# Mutating a nanobody against an Oceanospirillales toxin

The target, a toxin from an Oceanospirillales bacterium: MPSFKPIRIADPATRDLQAIAEYTASEWGVKQKESYLNLIKQSFKSLSRSGNIGKKRDEIASELYSYSVKKHVVFFRETKKEFLIIRVLHTRMDMEKQF

The starting nanobody: QVQLVESGGGSVQAGGSLRLSCAASGNTRRIFSMGWFRQAPGKEREGVAALYKILGMTYYADSVKGRFTVSLDNAKNTVYLQMNSLKPEDTALYYCAAVNSGYGSSILSPSSYKYWGQGTQVTVSA

Let's get to know the site. On one side ran a target strand carrying I7, R8 and I9, flanked by the loop residues P6 and A10. Beside it, helices supplied a hydrophobic patch of L17, L37 and F44, along with the polar and charged residues D11, T14, Q18, E22, K41 and K45.

The nanobody approached mainly through CDR2, with residues numbered here sequentially along each chain. Its Y52 lay against target I9, I54 against L17 and Q18, L55 against the hydrophobic patch and K41, and M57 against I7, K41 and F44. Binder Y59 hydrogen-bonded to the backbone of I7. From the other loops, F32 met target T14 and Y103 met target A10.

Keep in mind that every structure and binding outcome here was computed, not measured. All mutations were in the nanobody, and each variant was made from and compared with the best design so far, which we'll call the reference.

## M57Y

We begin in CDR2, where M57Y was predicted to impair binding severely. The methionine had rested on target I7, K41 and F44, and with tyrosine the nanobody could not be placed reliably. A rigid ring with a polar tip may suit that largely nonpolar surface less well than a flexible chain.

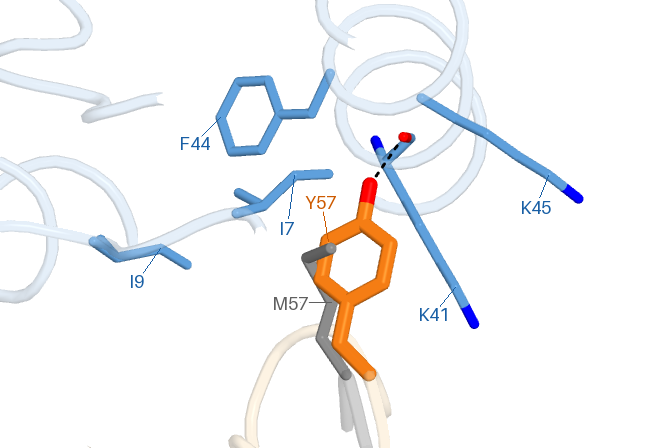
M57Y near target I7, K41 and F44, with the old side chain in gray, the new one in orange and target residues in blue. Only one of the repeated predictions is pictured each time, with dashes for its possible hydrogen bonds; the discussion ignores those that don't recur across predictions.

## S105L

S105L, in CDR3, was computed to be unfavorable. The serine had only grazed target R8, yet the leucine variant had no dependable binding pose. So faint a contact does not explain the loss.

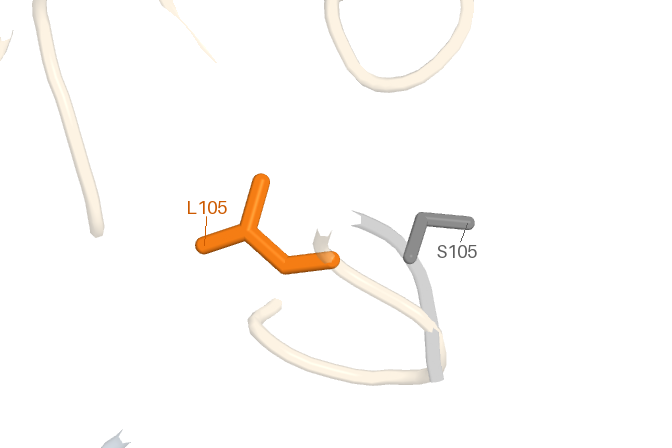
S105L, with no target residue near enough to be drawn.

## G56D

Back in CDR2, G56D was predicted to improve binding. Glycine had hardly reached target K41, whereas the aspartate hydrogen-bonded to it through its backbone. Elsewhere, binder F32 gained contact with target I9, Y52 bonded to the backbone of I7, and Y59 met P6. A negative charge near lysine could help, but no salt bridge appeared, so better seating of the loop may be the reason. This variant became the reference.

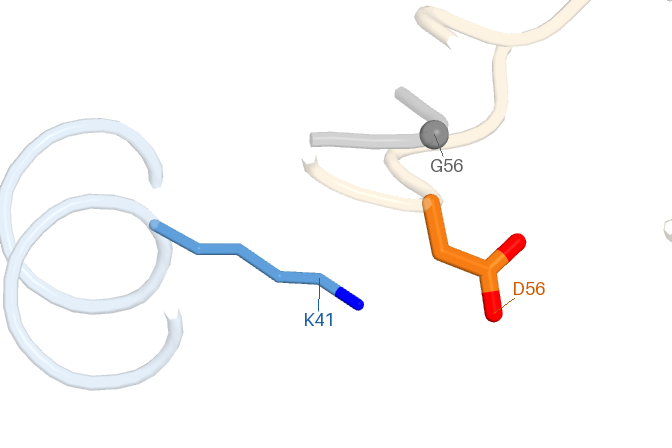
G56D beside target K41.

## Y52W, L55V, D56L and G104N

With Y52W, L55V and D56L in CDR2 and G104N in CDR3, predicted binding was greatly reduced. Y52 and G104 had hydrogen-bonded to the target strand, L55 had covered the hydrophobic patch, and D56 had bonded to K41. No credible complex remained, and we cannot tell which mutation was responsible.

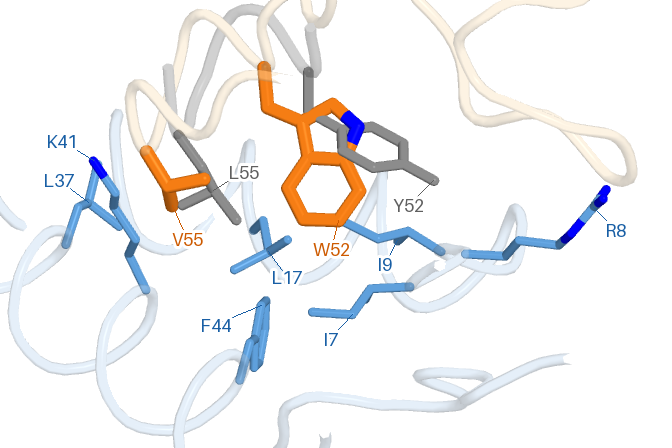
L55V and Y52W among target I7, I9, L17, L37, K41 and F44.

## I54L

I54L, in CDR2, left predicted binding essentially unchanged. Leucine kept the contacts with target L17 and Q18 and also reached A21 and L37. Either hydrophobic isomer apparently suited this helical surface, and touching more of it brought no clear benefit. The reference kept I54.

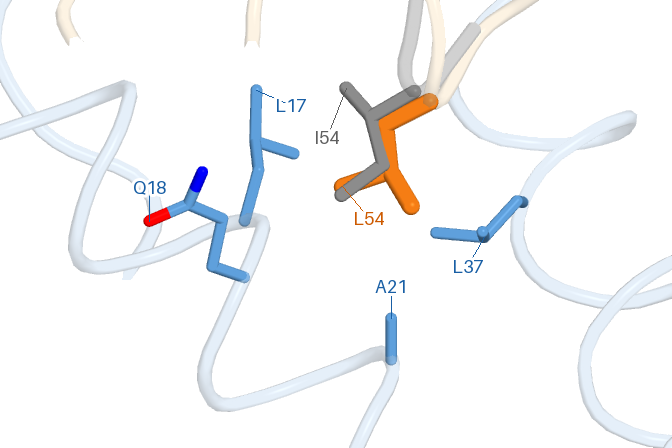
I54L with target L17, Q18, A21 and L37.

## M57F

The M57F variant was expected to be a weaker binder. Phenylalanine retained methionine's target partners, I7, K41 and F44, and added K45, but binder F32 lost contact with target I9. Perhaps fitting the ring into this version of the nanobody shifted other parts of the interface.

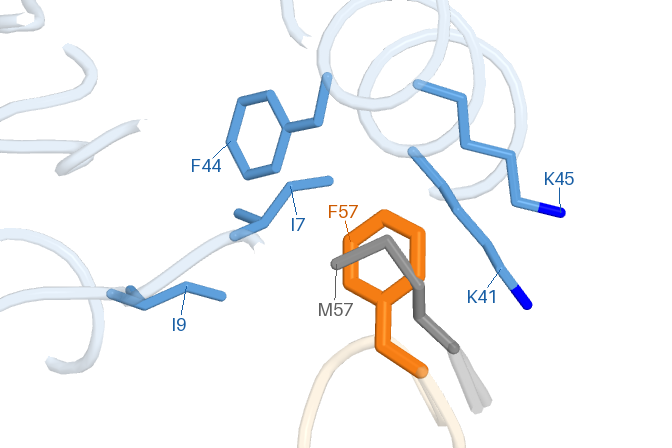
M57F with target I7, I9, K41, F44 and K45.

## L55P

L55P was computed to be highly unfavorable. This CDR2 leucine had nestled among target L17, L37, K41 and F44, and its replacement left the pose uncertain. Proline has less reach and restricts the backbone, so it could have spoiled both the packing and the loop's shape.

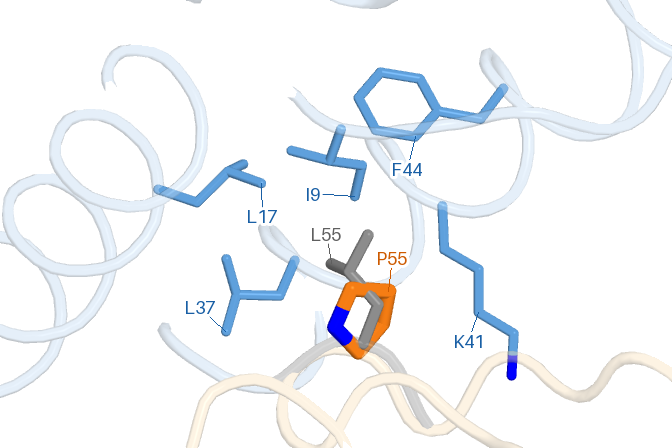
L55P laid onto the earlier design's pose, near target L17, L37, K41 and F44.

## G102V

In CDR3, G102V sharply reduced predicted binding. Glycine had skimmed target I9, A10, D11 and T14, and with valine no trustworthy pose emerged. Valine branches right beside the backbone, which may have been awkward for a loop passing so close to the target.

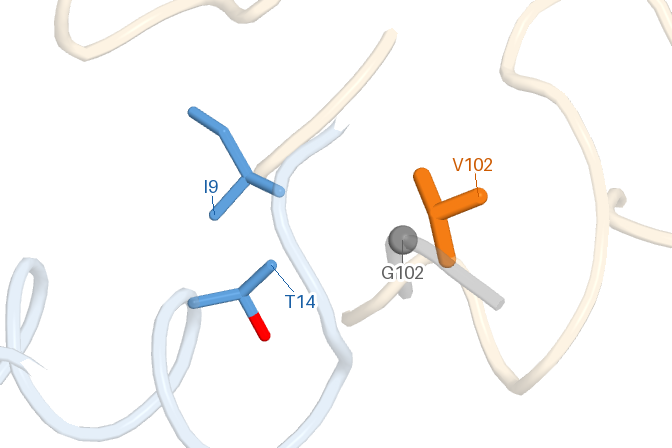
G102V beside target I9 and T14.

## D56T

The D56T variant was predicted to bind more weakly. Threonine preserved the backbone hydrogen bond to target K41, but binder Y52 lost its bond to I7 and Y59 its contact with P6. Both had arrived with G56D, which suggests that aspartate's advantage involved more than the bond to K41.

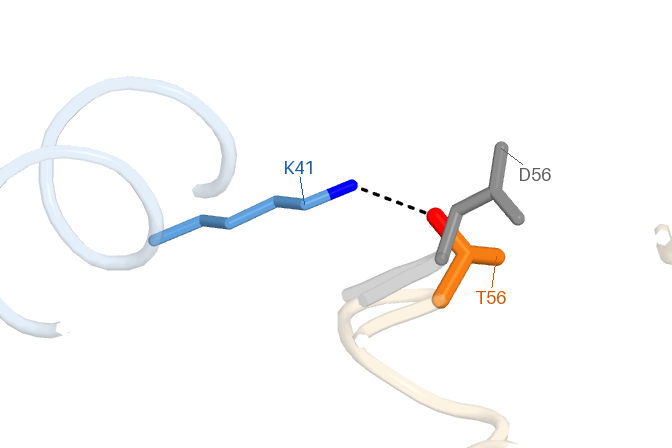
D56T beside target K41.

## S101G

Predicted binding stayed about the same with S101G. This CDR3 serine had lightly touched target D11, and glycine brushed D11 and T14, while binder F32 picked up target L17. The hydroxyl seemed to matter little at this stage, and the reference retained S101.

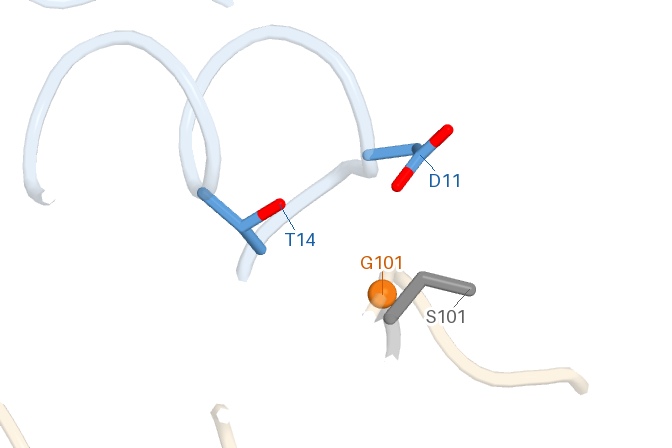
S101G near target D11 and T14.

## I54N

I54N was predicted to impair binding. Isoleucine had leaned on target L17 and Q18, whereas asparagine lay against L37. Binder F32 traded I9 for L17, and G102 gained a backbone bond to T14, but Y52 lost its bond to I7 and L55 lost F44. A polar amide was probably a poor partner for target L17, with effects that spread across the interface.

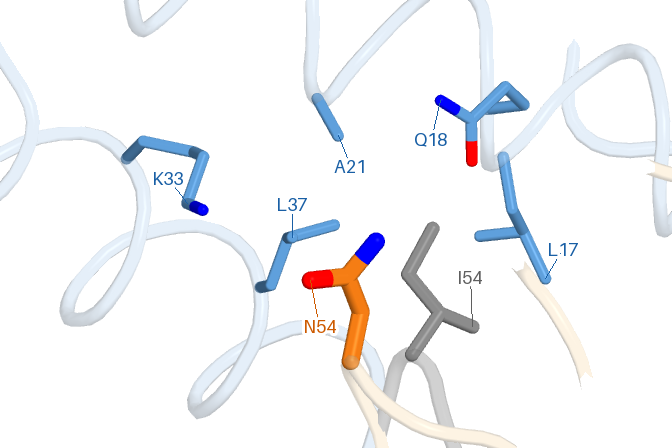
I54N among target L17, Q18, A21, K33 and L37.

## F32K

Now to CDR1, where F32K was computed to be favorable. Phenylalanine had rested against target I9 and T14. Lysine still lay along T14, but also hydrogen-bonded to the backbone of I9 and formed a salt bridge with D11. Notice how lysine can do both jobs, packing with its carbon chain and pairing with its charged tip. That apparently outweighed a lost salt bridge between binder R29 and target E22, and K32 joined D56 in the reference.

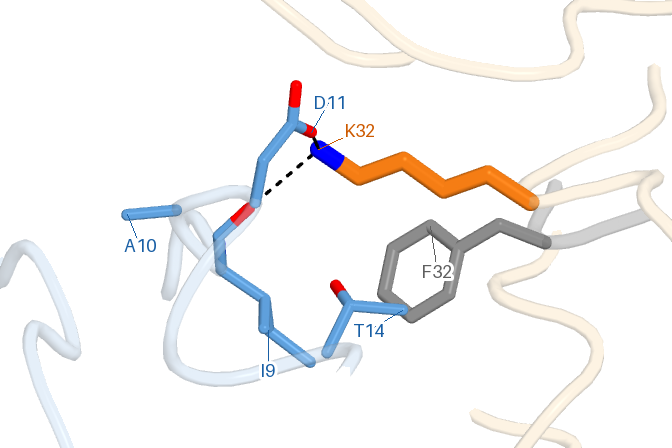
F32K with target I9, A10, D11 and T14.

## Y52A, Y59L, S101Y and G102H

Combining Y52A, Y59L, S101Y and G102H was predicted to weaken binding drastically. The CDR2 tyrosines had bonded to the target backbone at I9 and I7, while S101 and G102 in CDR3 had sat by D11. The variant had no reliable pose. Alanine and leucine lack tyrosine's hydroxyl, a plausible cause, though the CDR3 mutations may also have contributed.

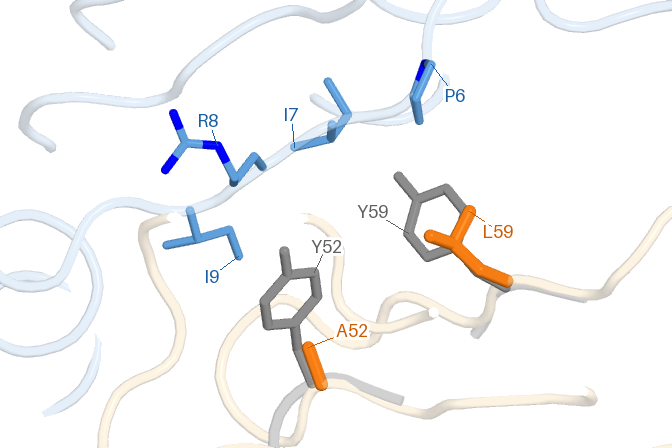
Y59L and Y52A laid onto the earlier design's pose, along target P6, I7, R8 and I9.

## I54N alongside K32

Repeated with K32 in place, I54N gave what was expected to be a far weaker binder. Isoleucine had again contacted target L17 and Q18, but this time the asparagine variant could not be positioned with confidence. Both backgrounds thus pointed to a preference for a hydrophobic residue here.

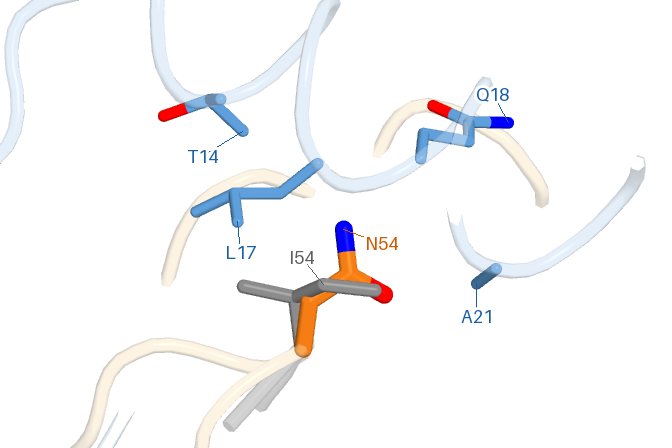
I54N near target T14, L17, Q18 and A21.

## Y52D, L55Y, Y103S and S105T

Predicted binding fell steeply with Y52D, L55Y, Y103S and S105T, and no convincing complex formed. Y52 had held target I9 and L55 the hydrophobic patch, while Y103 and S105 had made only glancing contacts around R8. That makes the CDR2 mutations the likelier causes, although neither was tested alone.

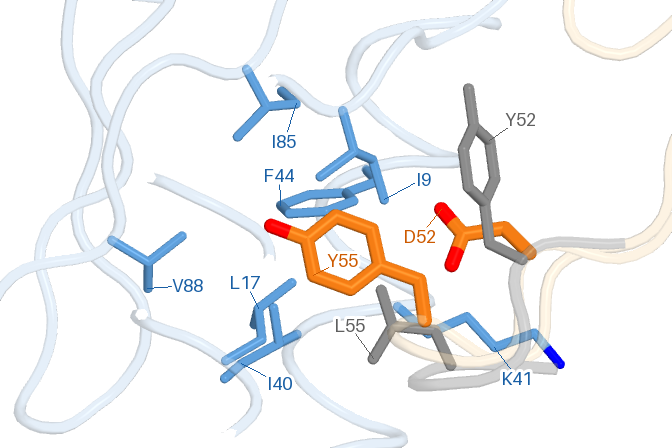
L55Y and Y52D laid onto the earlier design's pose, near target I9, L17, I40, K41 and F44.

## Y103P

The Y103P variant was predicted to bind more tightly. In the reference, this CDR3 tyrosine had merely brushed target R8; with proline, the binder's backbone hydrogen-bonded to it. Proline's ring may have held the loop in a suitable shape for that bond. P103 was carried forward.

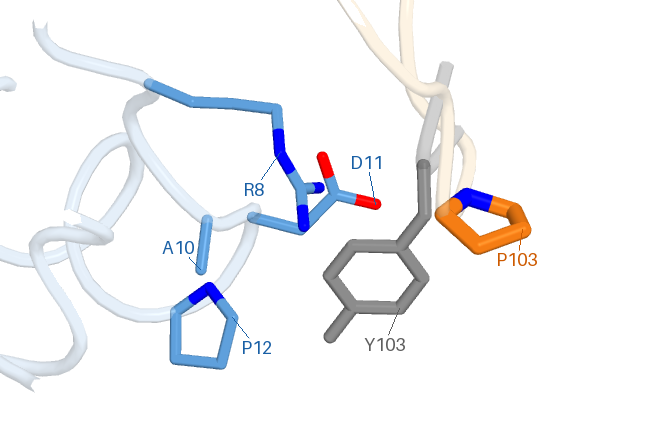
Y103P with target R8, A10, D11 and P12.

## D56G, M57F, G102L and S105G

Together, D56G, M57F, G102L and S105G were predicted to improve binding, and all four entered the reference. In CDR2, position 56 gave up its backbone bond to target K41 while neighboring L55 gained one, and F57 added K45 to methionine's old contacts. In CDR3, L102 kept the backbone bond to target D11, and G105 made no lasting contact. Binder K32 gained packing and a hydrogen bond with T14, whereas Y52 lost its bond to I7, I54 lost Q18 and Y59 lost P6.

Recall that M57F alone had been computed to be unfavorable, as had valine at 102, and that aspartate had beaten glycine at 56. Perhaps glycine let CDR2 accommodate the ring, and leucine, branching farther out, fitted where valine had not. No single mutation can be given the credit.

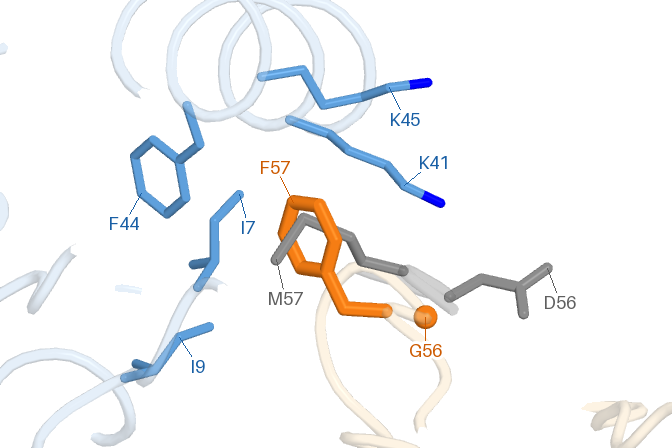
M57F and D56G with target I7, I9, K41, F44 and K45.

## R29K, I31S, Y52V and I54V

The set R29K, I31S, Y52V and I54V was computed to be strongly unfavorable. In CDR1, R29 had regained its salt bridge with target E22, and I31 had grazed Q18. In CDR2, Y52 had engaged R8 and I9, and I54 had touched L17. The variant's placement was unreliable. Valine cannot reproduce the side-chain hydrogen bond of Y52, but any of these mutations could have contributed.

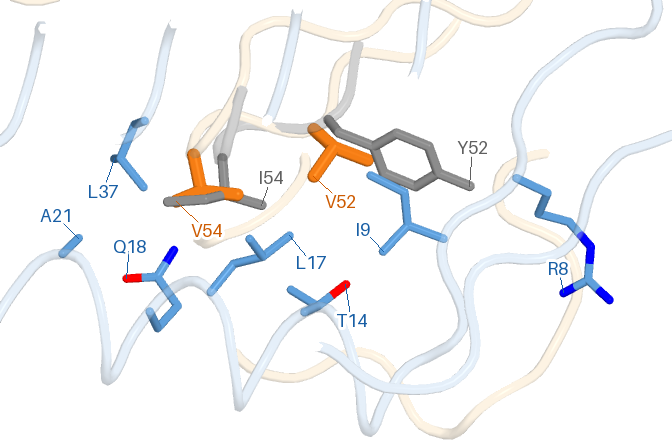
I54V and Y52V near target R8, I9, L17 and Q18.

## The resulting design and what the target wants

The best design came from the D56G, M57F, G102L and S105G variant. Because position 56 had reverted, it differed from the start by F32K, M57F, G102L, Y103P and S105G. It was predicted to bind far more tightly than the starting nanobody, with a confidently modelled interface.

Its sequence: QVQLVESGGGSVQAGGSLRLSCAASGNTRRIKSMGWFRQAPGKEREGVAALYKILGFTYYADSVKGRFTVSLDNAKNTVYLQMNSLKPEDTALYYCAAVNSLPGGSILSPSSYKYWGQGTQVTVSA

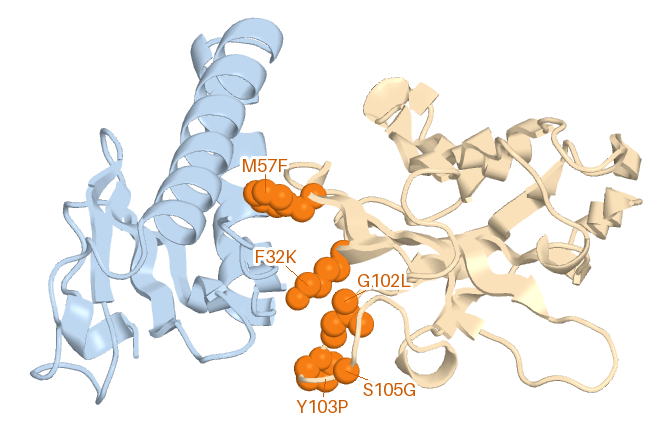
The whole final complex, with the target in pale blue, the binder in pale orange and side chains that differ from the start as orange spheres.

So what should you take away? Against the target's helices, the predictions favored a hydrophobic CDR2: leucine at 55 for L17, L37, K41 and F44, isoleucine or leucine at 54 for L17, and methionine or, in suitable company, phenylalanine at 57. Along the strand, every favored design kept binder Y52 and Y59, whose hydroxyls could reach the target backbone at I9 and I7.

Around the polar edge, the predictions favored lysine at 32, pairing with target D11, and proline at 103, near R8. In the final model, binder S101 and the backbone of L102 also bonded to D11, and R29 paired with target E22.

They disfavored asparagine at 54, proline at 55, threonine in place of aspartate at 56, tyrosine at 57, valine at 102 and leucine at 105, as well as every combination that replaced Y52. Treat those preferences as dependent on their surroundings, since a mutation that reduced predicted binding alone still ended up in the best design.